# Designing a minibinder for ribosomal RNA small subunit methyltransferase E

How can a small protein grip a surface rich in charges and amides, groups that water already satisfies? This largely helical site on ribosomal RNA small subunit methyltransferase E, from Campylobacterales, poses that problem for a 64-residue minibinder.

Target: MQFVYSSEASLETIKVEGDIYKYLFKARREKIGSTVFFRNLKNNFIYSYEIFDISKKDANLRLIKKEEKIVEANNKLHIIWAIVDPKTIEKQLPYLNEIGVDKITFFYADYSQKNFKLNIEKFEKILINSSQQCGRSSIIKLEIIASLDEVLTSYKDSFVFNFSNNHINDKKDIKSIIVGCEGGFSPKELEKFTEEKTVGINSNLILRSETAVTTIAAKLIV

Starting binder: DDVEKHFKYKSEAKKYIEEVTGEEFYPYAANVFYSDMDGIYIFKDEDGQDYILTVDNVDDDEEN

Structure prediction before any mutation:
């Protein structure tokens, strides 16, 4: 079920203006008496608002119903993703959000370009746009950790995606998984992984980092 | 005023967004208030001009 995001959803009355106003009244041509669904993405409620007043640049809506409605993937997956080009991340986030990834932790791997700066606020806007369309009751949680050593300290039980005779399809309880950047893992990084925590796919093809992340998400969540 | 444009296909609207903004269009881009399912795209150019694009054929990107 599509919804409109508003941080004010839950109030008895909300005023819509700007992009939301243009969407509802200029593009969709909603009228007084129409019902629109809203979420604030801070809780699991979907709110039904009725339009009762339309002006030239804004409109007023009143709350007529609220319902707790969780729309999430059944399996929670935490992806720990070595930083790649931010444009690549931005383009892939909506697909990961629709698949239902729970959390992404970004970190600088040895082969990550150190000049890549991640804009978490921009990523969150992309995810909100995605959730409004697919109906997800949340967005992917985002985190940045400085290094692999800190990642391994914080997420001791994480698996690593790499070449392995342990295939990802044979593991049912992977809750978090580390994925390399474009250049893969350095020899020093590889020394930190154990064979028992390393999983791969049954393929000799080399995947781009964003392809690997999306493949893992699909196999473990869907 | 908003610049309002109507297109037959989504591909035409997406190309127009790229022409106006000078940036590659991608789904759910942060610079576009967006409903691909409804064929509605709302965005601003560099000068702050608002645009509202609507599309007739939400199921097809272009005519064969």
């Amino acid at each position: 079920m599509q919804f409109v995001y508003s941080s004010e959803a839950s109030l008895e009355t909300i005023k819509v203006e700007g992009d939301i106003y243009k969407y509802l009244f200029k593009a969709r041509r909603e009228k007084i008496g129409s019902t629109v669904f809203f979420r604030n993405l801070k809780n699991n409620f979907i709110y039904s608002y009725e339009i009762f007043d339309i002006s030239k640049k804004d409109a007023n809506l009143r709350l007529i119903k609220k319902e707790e409605k969780i729309v999430e993937a059944n399996n929670k997956l935490h992806i720990i993703w070595a930083i790649v080009d931010p444009k690549t991340i931005e383009k892939q986030l909506p697909y990961l959000n629709e698949i239902g990834v729970d959390k992404i932790t970004f970190f600088y791997a040895d082969y990550s370009q150190k000049n890549f700066k991640l804009n978490i606020e921009k990523f969150e806007k992309i995810l909100i746009n995605s959730s409004q369309q697919c109906g997800r009751s949340s967005i992917i949680k985002l985190e940045i950790i400085a290094s692999l050593d800190e990642v391994l300290t914080s997420y001791k039980d994480s698996f690593v995606f790499n070449f392995s005779n342990n295939h990802i399809n044979d593991k049912k309880d992977i809750k978090s998984i580390i994925v390399g950047c474009e250049g893969g893992f350095s020899p020093k990084e590889l020394e930190k992984f154990t064979e028992e925590k390393t999983v791969g796919i049954n393929s000799n093809l080399i995947l781009r980092s964003e392809t690997a992340v999306t493949t893992i998400a699909a196999k473990l969540i869907v | 005023d908003d610049v309002e444009k109507h297109f037959k296909y989504k591909s035409e609207a997406k190309k127009y967004i790229e022409e106006v903004t000078g940036e590659e269009f991608y789904p759910y881009a942060a610079n576009v208030f967006y409903s691909d399912m409804d064929g509605i795209y709302i965005f601003k150019d560099e000068d702050g001009q608002d645009y509202i694009l609507t599309v007739d054929n939400v199921d097809d990107d272009e005519e064969n």

All structures are computed, and each effect on binding is a judgment drawn from the modelled interface rather than a measurement. Every candidate mutates the best design so far.

## 1. Y34T/D36E

Binder Tyr34 hydrogen-bonds through its backbone to target Gln133, which Asp36 grazes. What follows from Y34T/D36E?

Prediction: Affinity is expected to increase, and both mutations carry forward. Thr34 and Glu36 make the same contacts as before, leaving the gain unexplained.

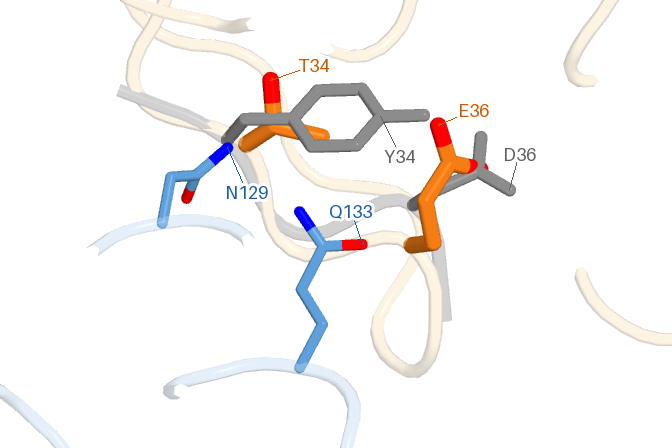
Y34T/D36E is shown with old side chains gray, new ones orange, and target Asn129 and Gln133 blue. Dashes in these pictures mark polar contacts in a single prediction; the text goes by what most predictions agree on, which may be fewer bonds.

## 2. Y26Q/A30W

Binder Tyr26 hydrogen-bonds to target Glu90 and lies against Glu90 and Lys91, while Ala30 touches target Lys122. How does Y26Q/A30W fare?

Prediction: The pair is predicted to weaken binding. Trp30 adds target Lys125, but Gln26 only brushes target Lys91, which loses its salt bridge to binder Glu24. These losses may outweigh the added packing.

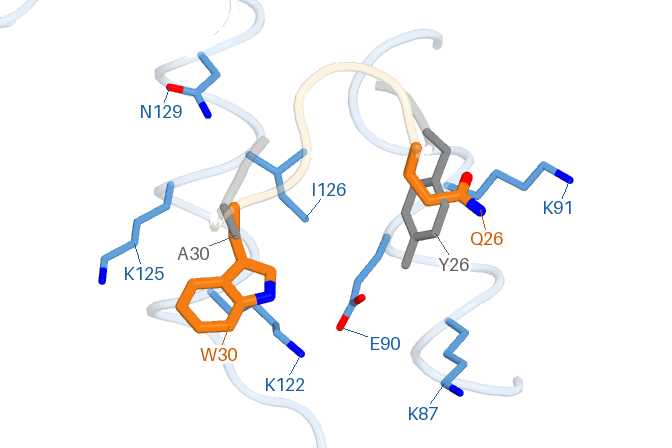
Y26Q/A30W appears with target Glu90, Lys91, Lys122 and Lys125.

## 3. D2L/Y26T/A29L/I42M

Binder Asp2 pairs with target Lys22 and Lys26, Tyr26 bonds to target Glu90, Ala29 grazes target Asn129, and Ile42 covers target Lys22 and Tyr23. What does D2L/Y26T/A29L/I42M do?

Prediction: Predicted affinity decreases sharply. Met42 keeps its partners, but Asp2's salt bridges and Tyr26's hydrogen bond disappear, plausibly contributing.

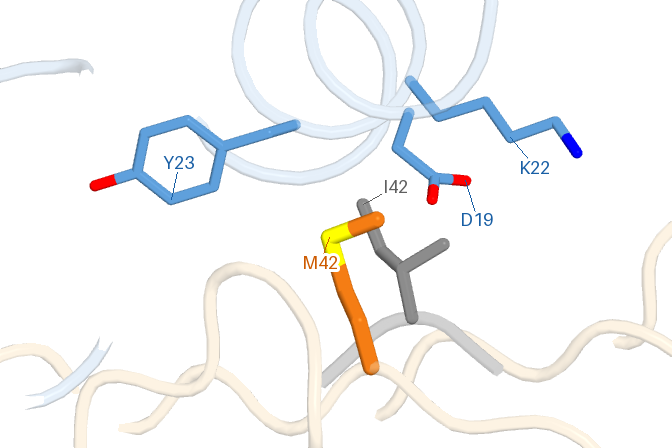
I42M is drawn beside target Asp19, Lys22 and Tyr23.

## 4. Y26D/A29S/T34V/M37E

Binder Tyr26, Ala29, Thr34 and Met37 meet target Glu90, Asn129, Gln133 and Gln2, respectively. What comes of Y26D/A29S/T34V/M37E?

Prediction: This candidate is predicted to bind more weakly. Ser29's backbone bonds to target Asn129, perhaps too little compensation when Asp26 loses steady contact and Val34 and Glu37 only skim the surface.

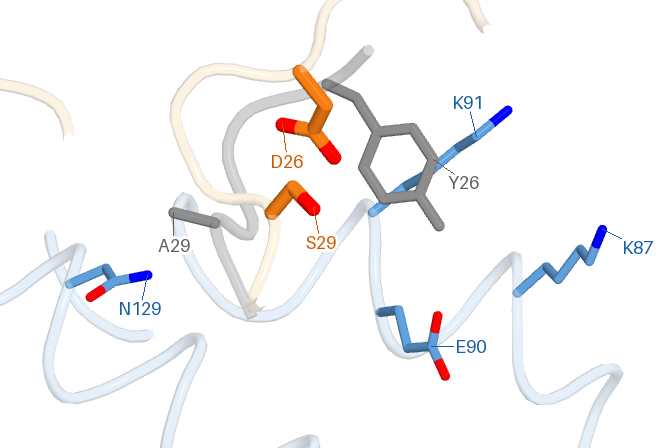
Y26D/A29S appears with target Glu90, Lys91 and Asn129.

## 5. Y26N/T34Y

Binder Tyr26 rests on target Glu90 and Lys91, and Thr34's backbone bonds to target Gln133. What happens with Y26N/T34Y?

Prediction: Much weaker binding is expected. Tyr34 keeps the backbone bond, while Asn26 disengages. Lost ring packing or the partial reversal of candidate 1 could be responsible.

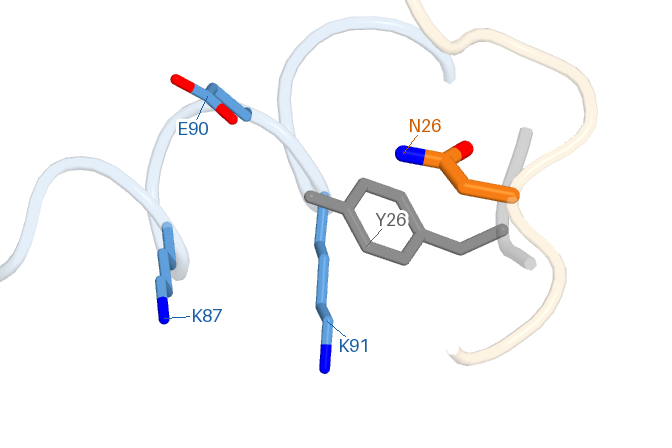
Y26N is shown with target Lys87, Glu90 and Lys91.

## 6. Y26N/T34Y/M37E/D61E

Binder Met37 touches target Gln2, and Asp61 has no steady partner. What if M37E/D61E accompanies Y26N/T34Y?

Prediction: Predicted affinity falls far below the best design so far. Glu37 retains target Gln2 and Glu61 stays unengaged, so apparently neither offsets the other pair.

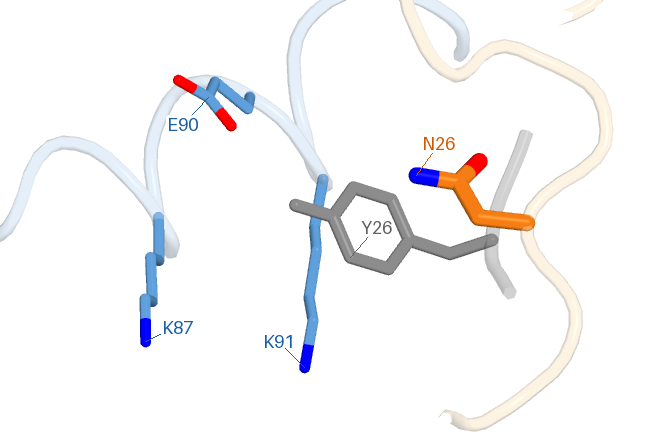
This candidate's Y26N appears with target Lys87, Glu90 and Lys91.

## 7. E36D/I42L/D50N/I52Y

Binder Ile42 and Ile52 press against target Lys22, Asp50 pairs with its charge, and Glu36 grazes target Gln133. How does E36D/I42L/D50N/I52Y fare?

Prediction: The set is expected to reduce affinity greatly, and the binder cannot be placed reliably. Lysine has a greasy stem and a charged tip, and these mutations may disturb the partners of both.

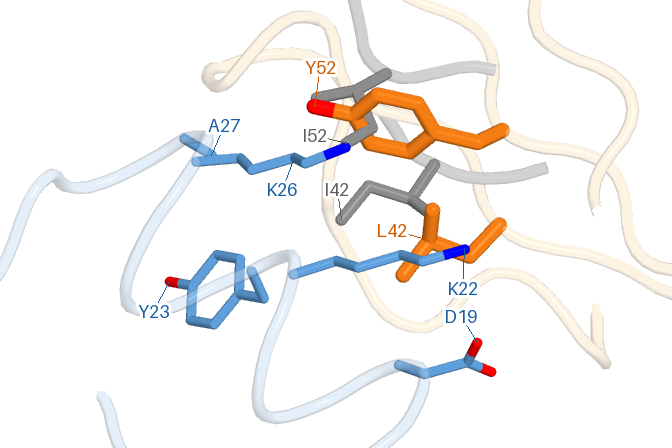
I42L/I52Y is drawn with target Lys22, Tyr23 and Lys26.

## 8. Y28I/F33I

Binder Tyr28 lightly touches target Pro94 and Ile126, while Phe33 lies on target Asp19 and Tyr23. What does Y28I/F33I do?

Prediction: Binding is predicted to weaken greatly, with no dependable model of the complex. Short, branched isoleucine may lack the reach and flat face of one or both rings.

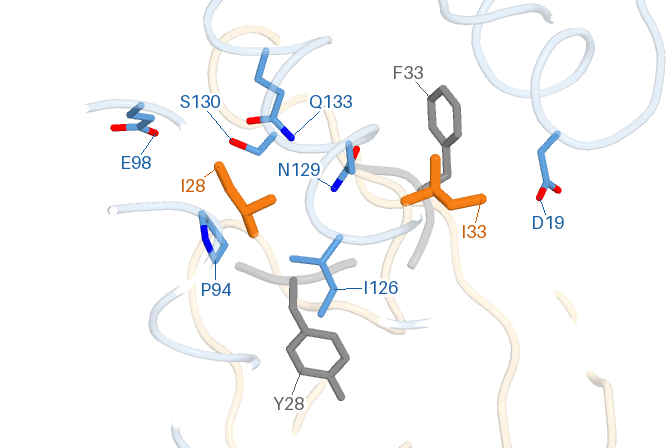
Y28I/F33I appears with target Asp19, Pro94 and Ile126.

## 9. A30M/I40V

Binder Ala30 meets target Lys122, and Ile40 sits against target Tyr23 and Ala27. What follows from A30M/I40V?

Prediction: Predicted affinity drops steeply. Val40 keeps both partners and Met30 adds target Lys125, so the contacts do not explain the loss.

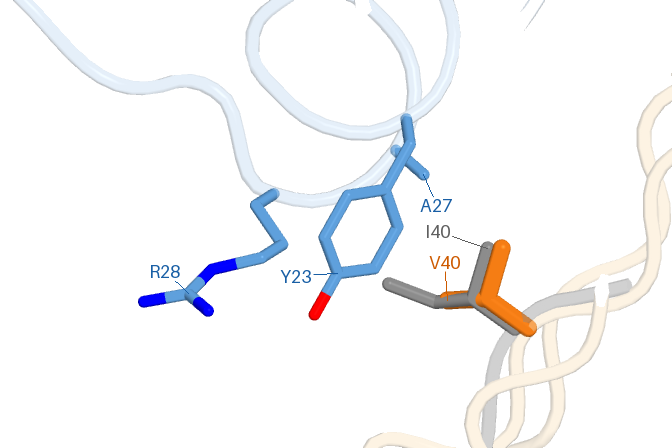
I40V is shown beside target Tyr23, Ala27 and Arg28.

## 10. K8E/S35D

Binder Ser35 touches target Tyr23, while Lys8 has no steady partner. What comes of K8E/S35D?

Prediction: The pair is predicted to strengthen binding and is kept. Asp35 forms a salt bridge with target Arg28 and hydrogen bonds with target Gln2, Tyr23 and Gln133, though binder Thr34 and Asp38 each lose a bond. Glu8 remains unengaged, making Asp35 the likelier cause.

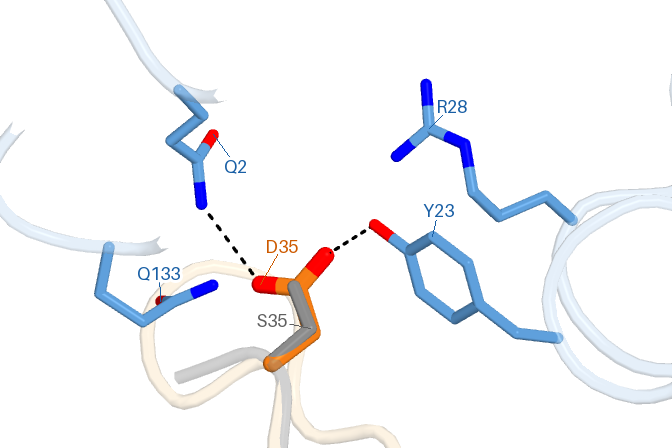
S35D appears among target Gln2, Tyr23, Arg28 and Gln133.

## 11. E24I/I42K

Binder Glu24 pairs with target Lys91, and Ile42 covers target Asp19, Lys22 and Tyr23. What happens with E24I/I42K?

Prediction: Far weaker binding is predicted, and the binder's placement becomes uncertain. Ile24 cannot form a salt bridge, and Lys42 might repel target Lys22.

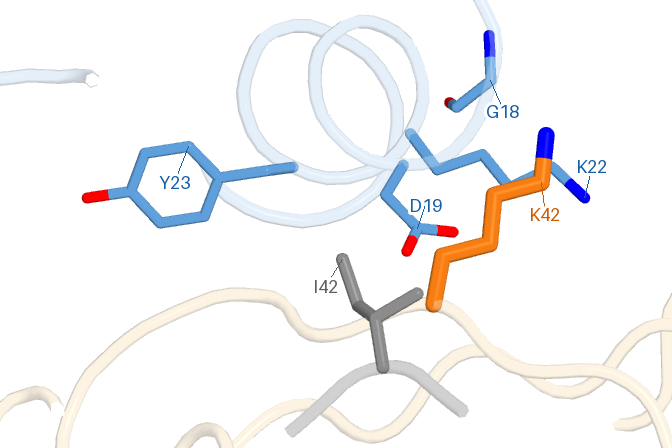
I42K is overlaid on the earlier pose beside target Asp19, Lys22 and Tyr23.

## 12. D35A/I52W

Binder Asp35 bonds to target Gln2, Tyr23, Arg28 and Gln133, while Ile52 contacts target Lys22 and Lys26. How does D35A/I52W fare?

Prediction: Expected affinity decreases greatly, and no trustworthy arrangement emerges. Alanine cannot sustain the polar network, and tryptophan may crowd the lysines.

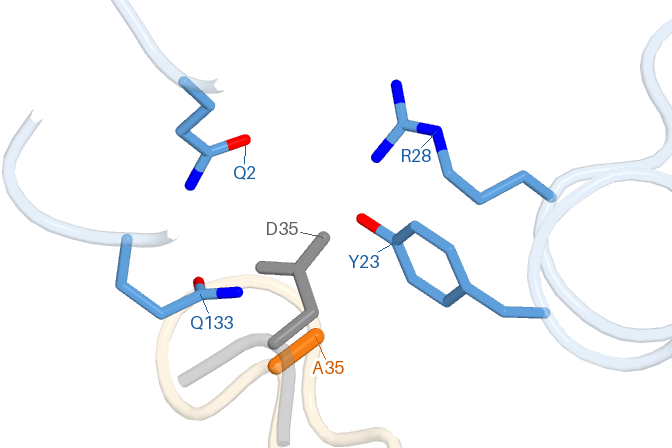
D35A is drawn with target Gln2, Tyr23, Arg28 and Gln133.

## 13. P27I/A30I/V32H/T34S

Binder Ala30 nestles against target Lys122, Lys125 and Ile126, and Val32's backbone bonds to target Asn129. Binder Pro27 and Thr34 graze the target. What does P27I/A30I/V32H/T34S do?

Prediction: This candidate is predicted to bind much more weakly. Ser34's backbone bonds to target Gln133, but Ile30 trades the lysines for target Glu90, and His32 loses the backbone bond, suggesting a displaced loop.

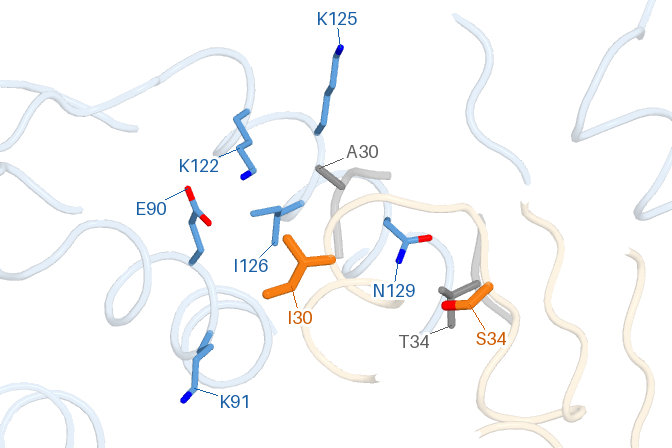
A30I/T34S appears with target Glu90, Lys122, Lys125 and Ile126.

## 14. F33W/D38I

Binder Phe33 rests on target Asp19 and Tyr23, and Asp38 pairs with target Arg28. What follows from F33W/D38I?

Prediction: Predicted affinity decreases. Trp33 adds target Gln132 and Ile38 still touches target Arg28, but that arginine loses its salt bridges to binder positions 35 and 38, a likely cost.

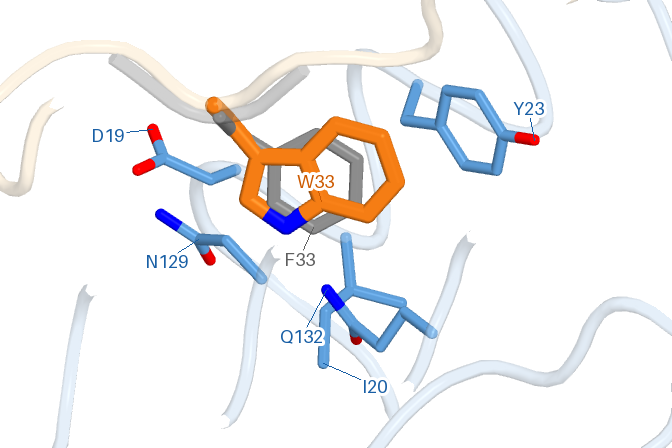
F33W is shown with target Asp19, Tyr23 and Gln132.

## 15. Y26E/Y28I

Binder Tyr26 bonds to target Glu90, while Tyr28 lies against target Pro94, Asn129, Ser130 and Gln133. What comes of Y26E/Y28I?

Prediction: The pair is expected to reduce affinity sharply. Glu26 keeps only target Lys91, and Ile28 has no steady contact. Losing Tyr28's broad packing probably contributes.

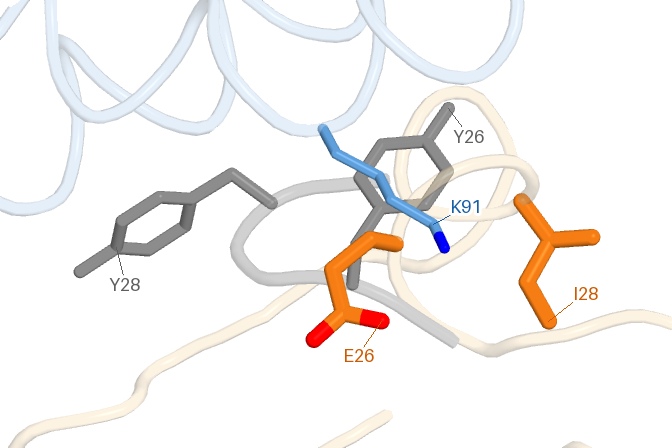
Y26E/Y28I appears with target Lys91, the old binder overlaid on the new pose.

## 16. E24D/A29Y

Binder Glu24 pairs with target Lys91, and Ala29's backbone bonds to target Asn129. What happens with E24D/A29Y?

Prediction: Weaker binding is expected. The shorter Asp24 loses the salt bridge. Tyr29 gains packing with target Pro94, Ile126 and Asn129, but binder Tyr28 leaves Pro94, so the rings may compete.

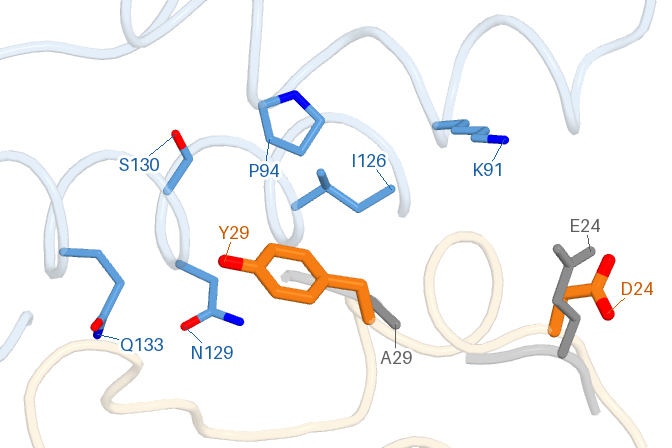
E24D/A29Y is drawn with target Lys91, Pro94, Ile126 and Asn129.

## 17. Y26D/V32I/D47N/V58P

Binder Tyr26 bonds to target Glu90 and Val32's backbone to target Asn129, while binder Asp47 and Val58 lack steady partners. How does Y26D/V32I/D47N/V58P fare?

Prediction: This candidate is predicted to bind more tightly, and all four mutations carry forward. Asp26 disengages and Ile32 only grazes the target, but binder Tyr28 gains hydrogen bonds to target Glu98 and Asn129, and Pro27's backbone to target Gln133. The loop may settle better. Candidate 4 also had Y26D and the Glu98 bond, so neither guarantees a gain.

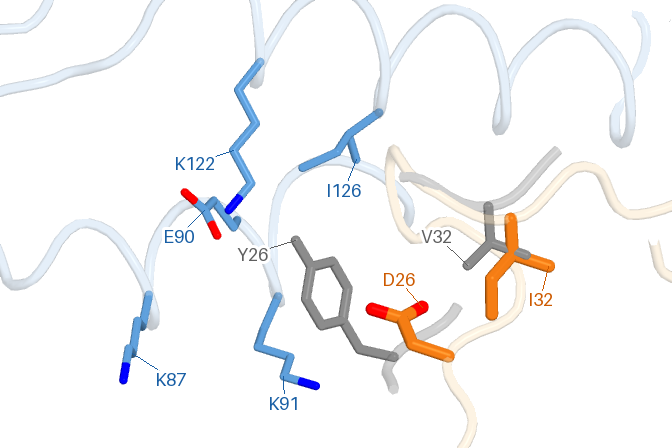
Y26D/V32I appears with target Glu90, Lys91, Lys122 and Ile126.

## 18. P27F/Y28L/F33Y/D38W

Binder Pro27, Tyr28, Phe33 and Asp38 engage target Gln133, Glu98, Tyr23 and Arg28, respectively. What does P27F/Y28L/F33Y/D38W do?

Prediction: Predicted affinity decreases greatly, and the binder shifts. Tyr33 retains target Tyr23, but Phe27 disengages, Leu28 moves to target Glu90 and Ile126, and Trp38 forfeits the salt bridge. Several anchors probably fail together.

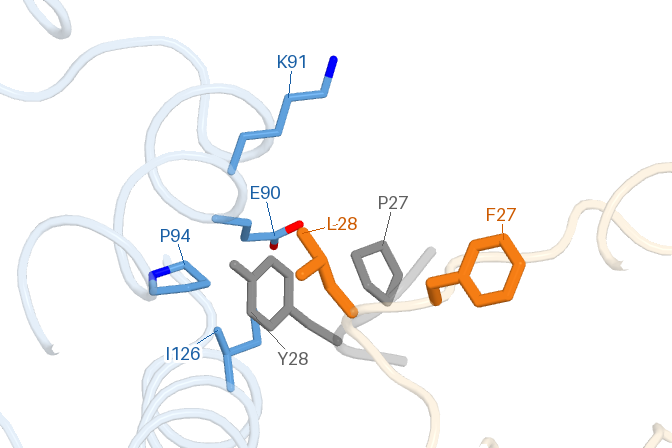
P27F/Y28L appears with target Glu90, Pro94 and Ile126, the old binder overlaid on the new pose.

## What this target wants

Candidate 17 is the best overall. It carries K8E/Y26D/V32I/Y34T/S35D/D36E/D47N/V58P and is predicted to bind far more tightly than the start, through a confidently modelled interface.

Final binder: DDVEKHFEYKSEAKKYIEEVTGEEFDPYAANIFTDEMDGIYIFKDENGQDYILTVDNPDDDEEN

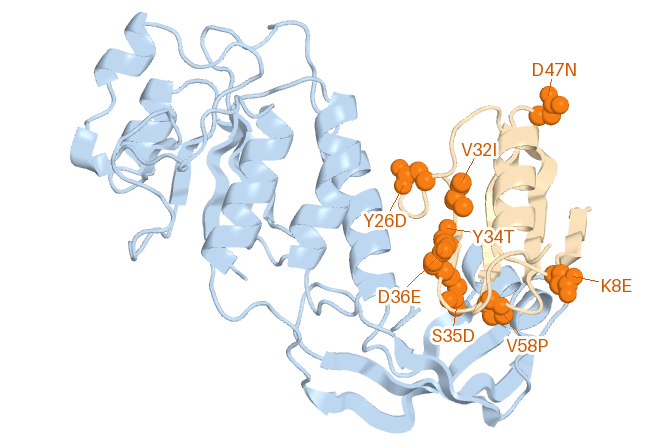
The final complex shows the target in pale blue, the binder in pale orange and mutated side chains as orange spheres.

The predictions favor binder carboxylates facing the target's positive charges: Asp35 and Asp38 at target Arg28, and Asp2 and Asp50 at target Lys22. Beside them, they favor hydrophobic binder Phe33, Ile40, Ile42 and Ile52 along the target helix bearing Lys22 and Tyr23. In the binder's loop, they favor tyrosine at 28 against target Pro94 and Glu98, small residues at 29 and 30, and backbone hydrogen bonds to target Asn129 and Gln133.

They disfavor removing those carboxylates, aliphatic residues at 28, lysine at 42, and bulky ones at 29, 30 or 52. Replacing binder Tyr26 accompanies a predicted gain in only one combination. Because every candidate combines mutations, each preference for a single position remains an inference.